Nanobody variants against a gammaproteobacterial PIN domain-containing protein

The surface covered by the nanobody was largely helical, with adjoining loops and exposed strand backbone, and it mixed hydrophobic side chains with polar and charged ones. It belonged to the target, a PIN domain-containing protein from Gammaproteobacteria. All structures and binding effects described here came from calculation, not from experiment.

Target sequence: MNWFVDTSALVKLYHQEIGTNNFVNSLHQQDNLVITITDISIIECHSALMKRVRIGEMSLKNVREALTLFEQEIEKFHLVEVDVFAKEFAKHLLNKIAHQRNLATLDAMQLATAILSHQTKTIDYFVACDNRLLNFAKQYFKTFNPEIESI

Starting nanobody sequence: QVQLQESGGGLVQAGGSLRLSCAASGSTSSIFLSGWYRQAPGKEREFVATIRNGVPTFYADSVKGRFTISRDNAKNTVYLQMNSLKPEDTAVYYCAVLARGPDNPHRLQSYWGQGTQVTVSS

This is the structural model for those sequences.
């Protein structure tokens, strides 16, 4: 089982919020699970957790502890580089589909990397909590949104 | 492999307290996530609490403020302190861990204990 985990879902391991219980429960239901993230997911996770401070959901102390844990745990994830080919494919996705629906630059890079990575190592689920991203991802992958389901 | 042994279950009056223990043995340095789950008769197994390497701790809404999960790293033991127990807390309590498998450092595998019965009488 290989999950490509977008930052919108990944942060639920480090801050209890909507979807955390489903995500943790679903993790325990899997045999031989690989969690795949990208190198830009590292930066995104720092940004997303700091946002929780700005909106009053976490203290700065708790975010610093969560980020320390996240940095220690990166070695447990399968880390994929957003390379030149992923960036070129992200431009293609943006040119072809984003004029009608909003797809953020980082989401396009995540999706492009997942599609290219799938060619060499099967991705069983694309895991995210953003409905716009999931609507694009459904064309290529099974999806899992822990805010609405368990698997 | 990781092996888990729960203990500390039993019969208690409503409003009472119990402390569950989960002793881990085997490849315990590979453990990523530890938690407690429970299954009441005729119901699905539900999440109770999780702990990482001390923090963060996460709780189900139904137990938050009454239950406390903790870890003793020296003993490879996770605890669940259950206070202000209610008849609704009656269930088999399972310890579970998510740990790295033996053949790939990125492959995570679930291990479950056999469960310990908690019965809360009114």
């Amino acid at each position: 089982m290989n999950w490509f985990v977008d930052t919108s879902a990944l942060v639920k391991l480090y801050h209890q919020e909507i979807g955390t219980n489903n995500f943790v429960n679903s993790l325990h239901q899997q045999d031989n699970l690989v969690i795949t993230i990208t190198d830009i997911s590292i930066i995104e996770c720092h940004s997303a957790l700091m946002k929780r401070v700005r909106i009053g959901e976490m203290s700065l102390k708790n975010v610093r502890e969560a980020l320390t844990l996240f940095e220690q745990e990166i070695e447990k994830f399968h880390l994929v580089e957003v390379d030149v080919f992923a960036k070129e494919f992200a431009k293609h996705l943006l040119n072809k589909i984003a004029h009608q629906r909003n797809l953020a630059t980082l989401d396009a890079m995540q999706l492009a990397t997942a599609i290219l990575s799938h060619q060499t190592k099967t991705i069983d689920y694309f895991v995210a909590c953003d409905n716009r991203l999931l609507n694009f991802a459904k064309q290529y992958f099974k999806t899992f949104n822990p805010e609405i389901e368990s698997i | 492999q990781v092996q888990l042994q729960e203990s500390g279950g039993g019969l208690v009056q409503a409003g009472g307290s119990l402390r569950l223990s989960c002793a881990a043995s085997g490849s315990t340095s590979s453990i990523f996530l530890s938690g407690w789950y429970r299954q009441a008769p005729g119901k699905e197994r539900e999440f109770v609490a999780t702990i990482r390497n001390g923090v963060p701790t996460f709780y189900a809404d139904s137990v938050k403020g009454r239950f406390t999960i903790s870890r003793d790293n020296a003993k490879n033991t996770v605890y669940l302190q259950m206070n202000s127990l209610k008849p609704e807390d009656t269930a088999v309590y399972y310890c579970a861990v998510l740990a790295r498998g033996p053949d790939n450092p990125h492959r995570l595998q679930s291990y479950w204990g056999q469960g310990t019965q908690v019965t809360v009488s009114s």

Residues were numbered sequentially along each chain, not by an antibody scheme. Each variant was made from the best design so far, the incumbent, and compared with it.

A96F put a phenyl ring at the base of CDR3, where the binder's Ala96 had only grazed target His28. The edit was predicted to destabilize the complex severely. No reliable binding arrangement emerged, so there were no new contacts to interpret. The site may have had too little room for a ring, either against the target or within the nanobody. The starting design remained the incumbent.

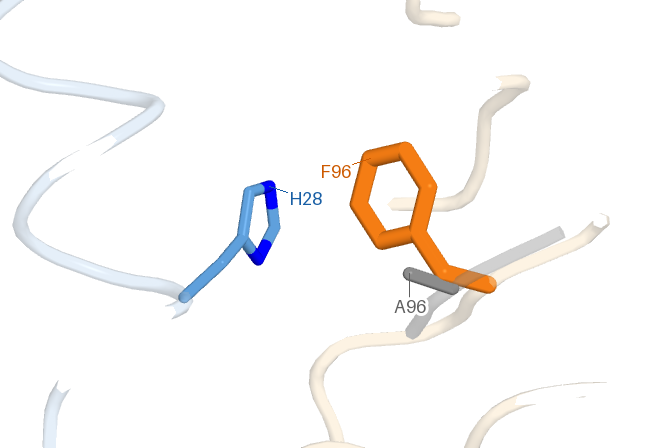
A96F beside target His28, with the old side chain in gray, the new one in orange and the target in blue. Only one of the repeated predictions is pictured each time, with dashes for its possible hydrogen bonds; the text counts only contacts that most of the models share.

R100L replaced a CDR3 arginine that had no persistent contact with the target. The modelled interface improved, and the variant became the incumbent. Leu100 rested against target Lys76, and the binder's Gln109 gained a hydrogen bond to target Asn32. Leucine probably suited the hydrocarbon stem of the lysine, and removing a positive charge from its neighborhood may also have helped.

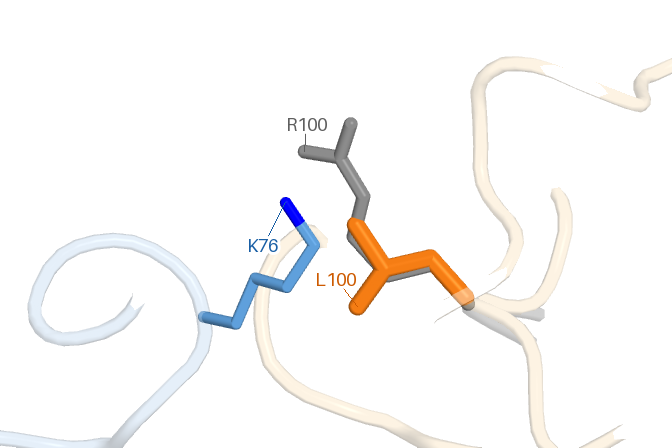
R100L shown with target Lys76.

R107T shortened another CDR3 arginine, which lay against target Asn32. Predicted affinity was higher, and the edit was carried forward. Thr107 touched the same asparagine, while the binder's Ala96 lost its marginal contact with target His28. These contacts did not explain the gain, although a short, neutral side chain may have been less costly to hold in place than a long, charged one.

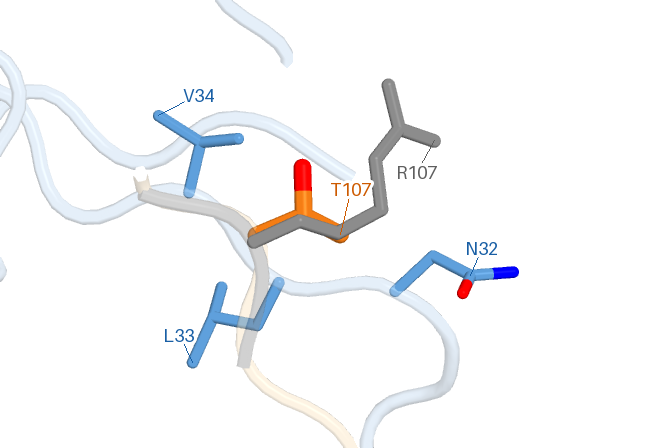
R107T alongside target Asn32, Leu33 and Val34.

F32K introduced a positive charge into CDR1, where Phe32 had packed against target Glu73, Lys76 and Phe77. The edit was predicted to be strongly deleterious and was dropped. Of those partners, Lys32 kept only Lys76, which brought like charges together. Repulsion and lost aromatic packing were the likely causes. Contacts gained elsewhere, including a hydrogen bond from the binder's His106 to the backbone of target Lys76, did not compensate.

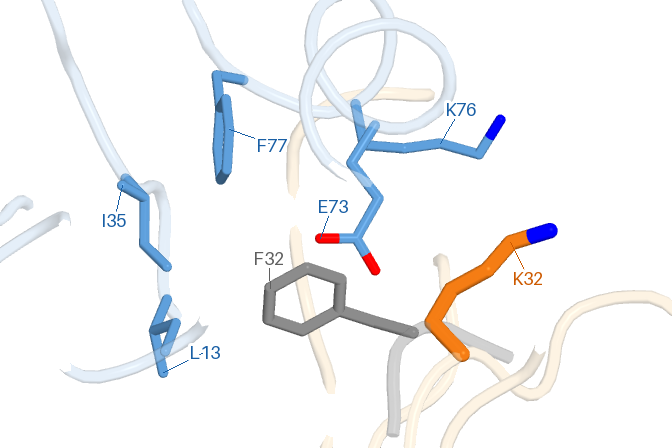
F32K among target Leu13, Ile35, Glu73, Lys76 and Phe77.

Y59F removed the hydroxyl from Tyr59 of CDR2, a residue that hydrogen-bonded through its backbone to target Gln16. Predicted affinity was essentially unchanged, and the incumbent stood. Phe59 made the same bond, as expected of an interaction that did not involve the side chain.

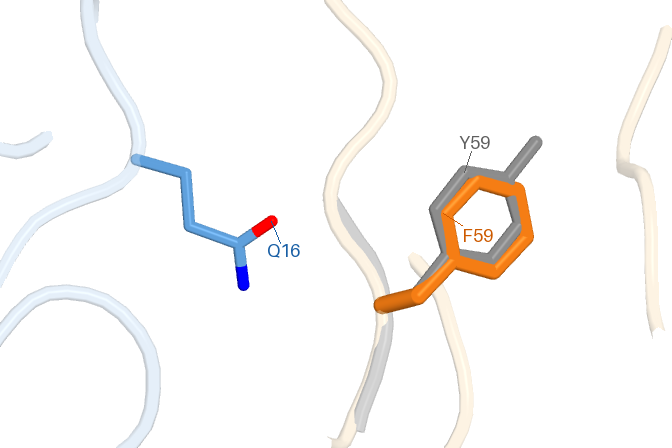
Y59F next to target Gln16.

F32I exchanged the CDR1 ring that touched target Glu73, Lys76 and Phe77 for a branched aliphatic group. The modelled interface deteriorated, so Phe32 was retained. Ile32 reached only Lys76. Contacts in CDR2 also shifted: Gly54 and Val55 engaged target Ala66, Val55 met target Tyr14, and Thr50 left target Val24. Hydrophobicity alone appeared insufficient at position 32, perhaps because isoleucine lacked the reach and flat face of the ring.

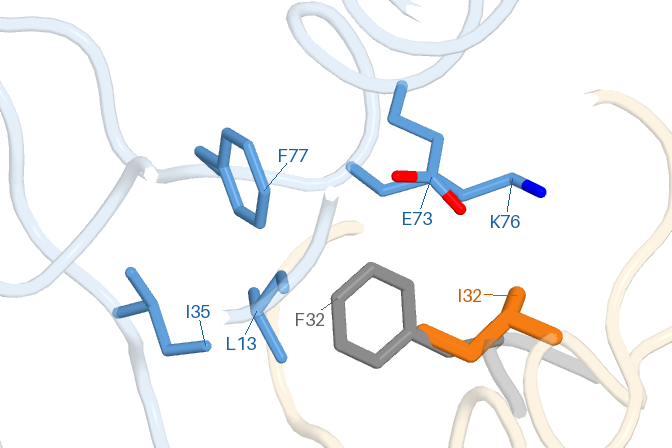
F32I with target Leu13, Ile35, Glu73, Lys76 and Phe77.

F32Y added a hydroxyl to that same ring, set against target Glu73, Lys76 and Phe77. Predicted affinity was lower, and the variant was set aside. Tyr32 hydrogen-bonded to Glu73 and still packed against Glu73 and Lys76, but no longer against Phe77. Lysine, isoleucine and tyrosine had all lost this aromatic partner, which suggested that it mattered more than a new polar bond.

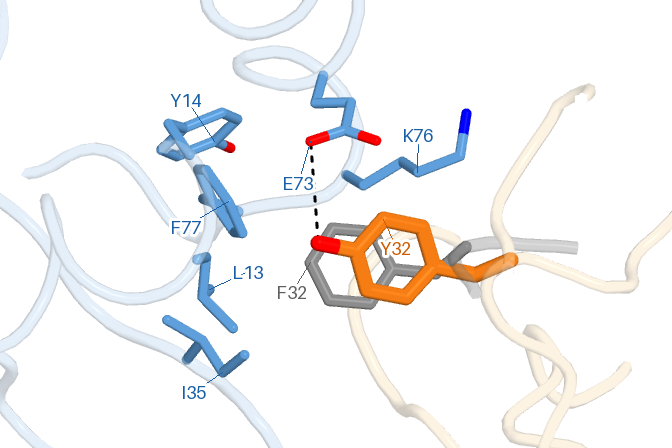
F32Y among target Leu13, Tyr14, Ile35, Glu73, Lys76 and Phe77.

L108F enlarged a CDR3 leucine whose backbone paired with that of target Leu33 and which packed against target Leu33 and Ile35. The edit was predicted to stabilize the complex and joined the incumbent. Phe108 preserved those interactions and extended to target Lys76 and Phe77, although the binder's Phe32 gave up its contact with Lys76. The larger ring probably filled the space between the target's strand and helix more completely.

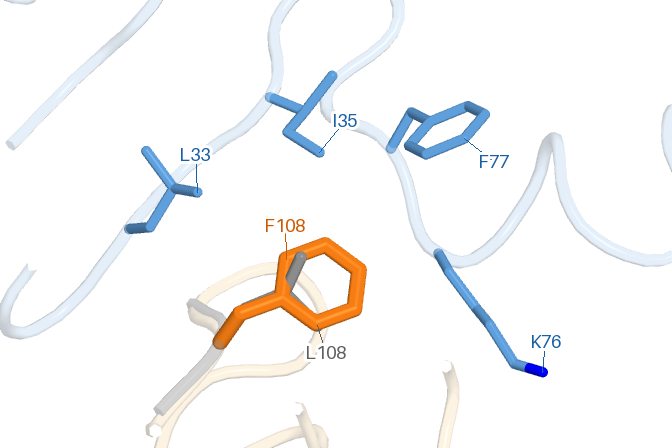
L108F beside target Leu33, Ile35, Lys76 and Phe77.

Y59R placed a positive charge at the CDR2 position whose backbone bonded to target Gln16. It was predicted to be neutral and was not kept. The backbone of Arg59 bonded to target Asn21 as well as Gln16, and the binder's Leu33 and Phe58 picked up target Leu27 and Val24, respectively. Position 59 still acted through its main chain, which likely accounted for its tolerance.

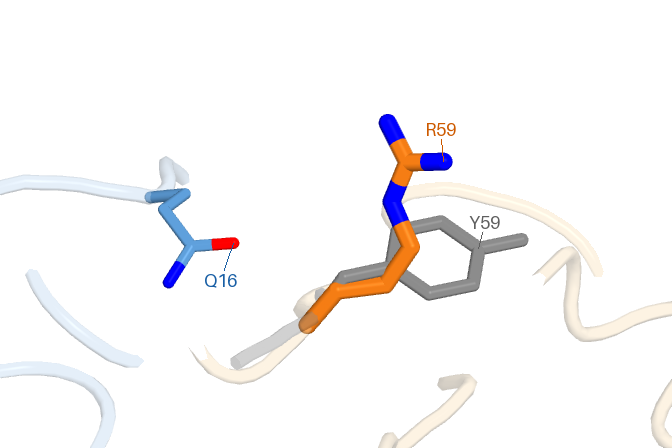
Y59R shown with target Gln16.

P56K substituted a flexible lysine for the CDR2 proline resting on target Tyr14. The modelled interface neither improved nor deteriorated, leaving the incumbent in place. Lys56 hydrogen-bonded to the backbone of Tyr14 and touched both Tyr14 and target Leu69. The binder's Asn53 also settled against Leu69, while its Arg52 traded that packing for target Leu13. The added contacts may have been offset by the loss of proline's rigidity.

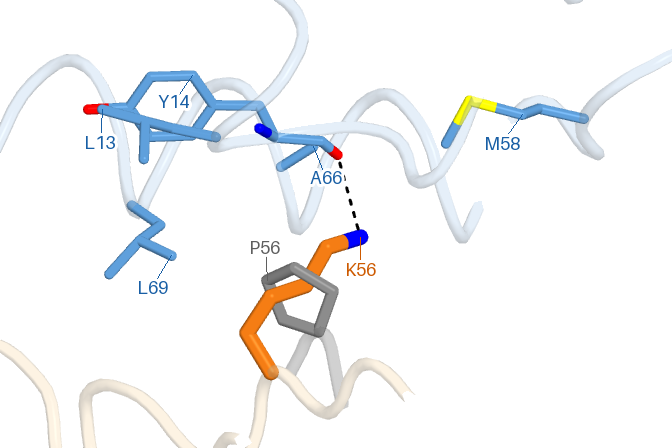
P56K with target Leu13, Tyr14, Met58, Ala66 and Leu69.

R52Y+H106N altered two loops at once. In CDR2, Arg52 had formed a salt bridge with target Glu73, bonded to the backbone of Leu13 and leaned on Leu69. In CDR3, His106 had bonded to the target backbone at Glu75 and Phe77 and packed against Lys76, Phe77 and His78. The pair was predicted to destabilize the complex and was discarded. Tyr52 kept the Leu13 bond and Leu69 packing but could not form the salt bridge, while Asn106 retained the histidine's contacts and added a bond to the Lys76 backbone. Among other shifts, the binder's Leu33 lost target His28. The missing salt bridge was a plausible cause, though this variant alone could not separate the edits.

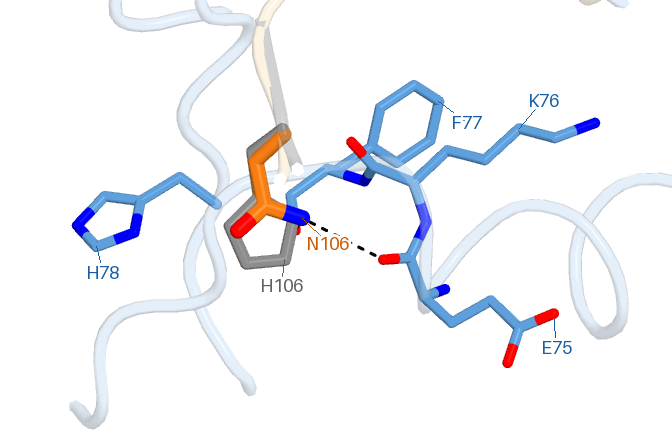
H106N, from R52Y+H106N, beside target Glu75, Lys76, Phe77 and His78.

T107I made the CDR3 residue lying against target Asn32 more hydrophobic. Predicted affinity stayed about level, and threonine was retained. Ile107 still touched only Asn32, while packing elsewhere was both gained and lost. The extra hydrocarbon apparently found no nonpolar partner at this polar site.

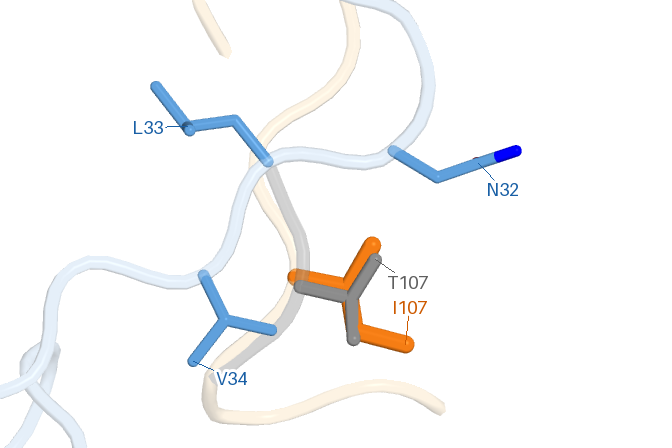
T107I alongside target Asn32, Leu33 and Val34.

H106N was then made alone, replacing the histidine that bonded to and packed along the target segment from Glu75 to His78. The edit was predicted to be neutral, and His106 stayed. Asn106 bonded to the target backbone at Glu75, Lys76 and Phe77 and packed against Phe77 and His78, so an amide seemed able to stand in for the imidazole. This also pointed to R52Y as the likely source of the loss in the earlier pair.

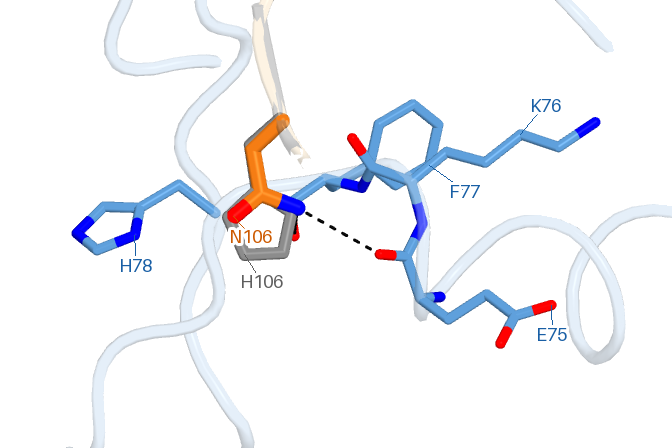
H106N with target Glu75, Lys76, Phe77 and His78.

Y59D+S110T changed both the CDR2 tyrosine whose backbone bonded to target Gln16 and a CDR3 serine that touched target His28 and bonded to its backbone. The predicted stability of the complex hardly moved, and neither edit was adopted. Asp59 bonded through its main chain to target Gln16 and Asn21. Thr110 added a further hydrogen bond to His28, but the binder's Trp112 lost its packing on that histidine, so gains and losses may have cancelled.

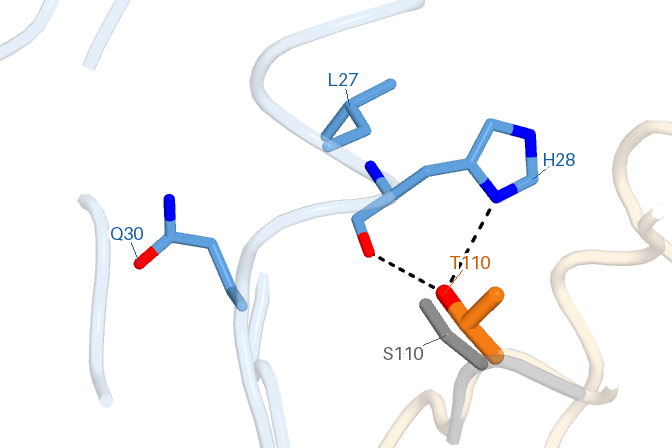
S110T, from Y59D+S110T, near target Leu27, His28 and Gln30.

N53D+P56I combined two CDR2 edits, at an asparagine that only brushed target Leu69 and at the proline lying on target Tyr14. Together they were predicted to be beneficial, and both entered the incumbent. Asp53 packed against Leu69, and Ile56 met target Ala66 instead of Tyr14. The binder's Leu33 and Phe58 gained target Leu27 and Val24, respectively, and its Phe108 added a backbone pairing with target Asn32. A closer fit of CDR2 to the helix bearing Ala66 and Leu69 was a reasonable explanation, but neither edit could be credited separately.

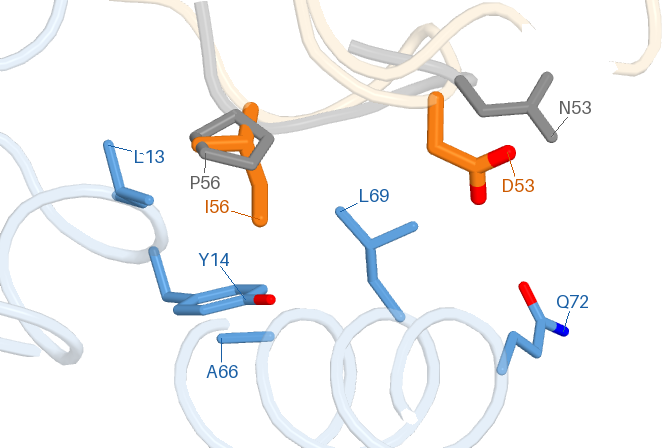
N53D+P56I among target Leu13, Tyr14, Ala66, Leu69 and Gln72.

P105D put an acid in place of a CDR3 proline in only glancing contact with target Glu75 and Lys76. There was no appreciable change in predicted affinity, and the proline remained. Asp105 merely skimmed target Val34, suggesting a position too peripheral for either side chain to contribute much.

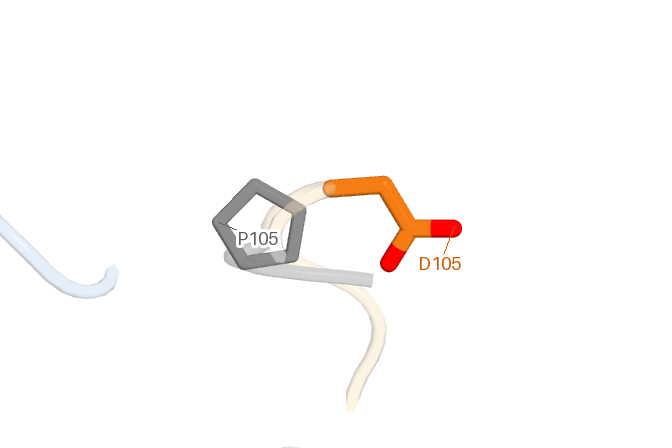
P105D, with no target residue close enough to be drawn.

L33Q+F108L made the binder's Leu33, which packed against target Leu27 and His28 from CDR1, polar. It also reverted Phe108, which paired with the target backbone at Asn32 and Leu33 and touched target Leu33, Ile35 and Lys76. The modelled interface deteriorated, and the incumbent was kept. Gln33 hydrogen-bonded to His28 but lost the leucine's packing, while Leu108 lost the Lys76 contact and the Asn32 bond. The earlier L108F result suggested that the reversion contributed, whereas the effect of L33Q was not isolated.

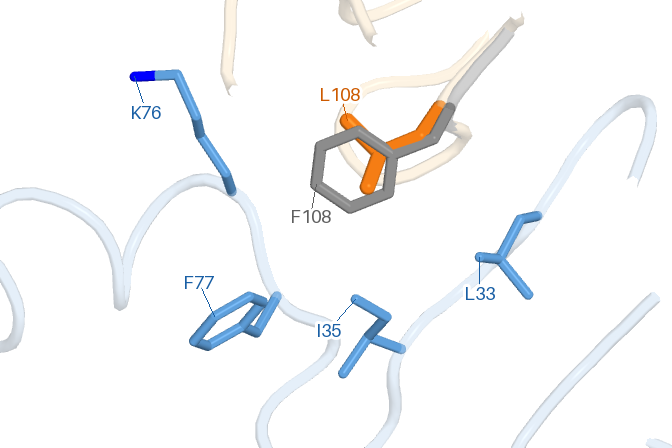
F108L, from L33Q+F108L, beside target Leu33, Ile35, Lys76 and Phe77.

The best design overall carried N53D+P56I+R100L+R107T+L108F. Its predicted affinity was much higher than that of the starting nanobody, and its interface was modelled with confidence.

Final nanobody sequence: QVQLQESGGGLVQAGGSLRLSCAASGSTSSIFLSGWYRQAPGKEREFVATIRDGVITFYADSVKGRFTISRDNAKNTVYLQMNSLKPEDTAVYYCAVLALGPDNPHTFQSYWGQGTQVTVSS

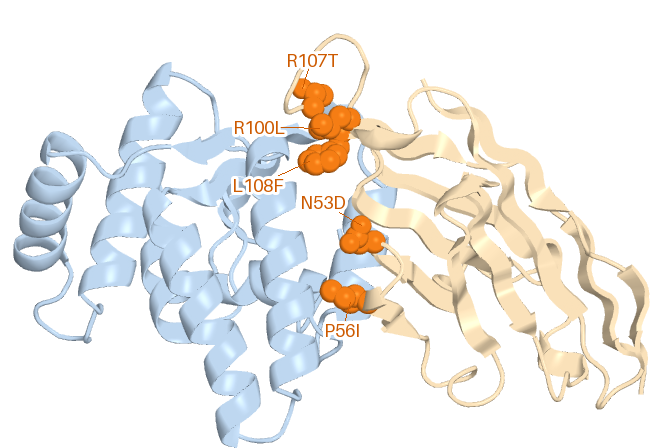
The whole final complex, with the target in pale blue, the binder in pale orange and the side chains that differ from the start as orange spheres.

For this target, the predictions favored phenylalanine at binder positions 32 and 108, the former against target Phe77 and the latter spanning target Leu33, Ile35 and Lys76 while its backbone paired with the strand. They preferred leucine to arginine at 100, beside target Lys76, and a compact neutral residue, threonine or isoleucine, at 107. In CDR2 they favored Asp53 with Ile56 as a pair and, by inference, arginine at 52 for its salt bridge to target Glu73.

Binder position 106 accepted histidine or asparagine as a hydrogen-bond partner for the target backbone, and positions 59 and 105 tolerated the replacements tried. The binder's Tyr37, Phe47, Thr50, Phe58, Leu98 and Trp112 covered the target between Leu13 and His28 but were never edited, so their preferences remained unknown.

The predictions argued most strongly against a bulky ring at binder position 96 and a positive charge at 32, and they gave no reason to abandon leucine at 33. New hydrogen bonds were a poor guide on their own, since several appeared without predicted benefit, and variants that gained one at 32 or 33 at the expense of nonpolar packing had lower predicted affinity.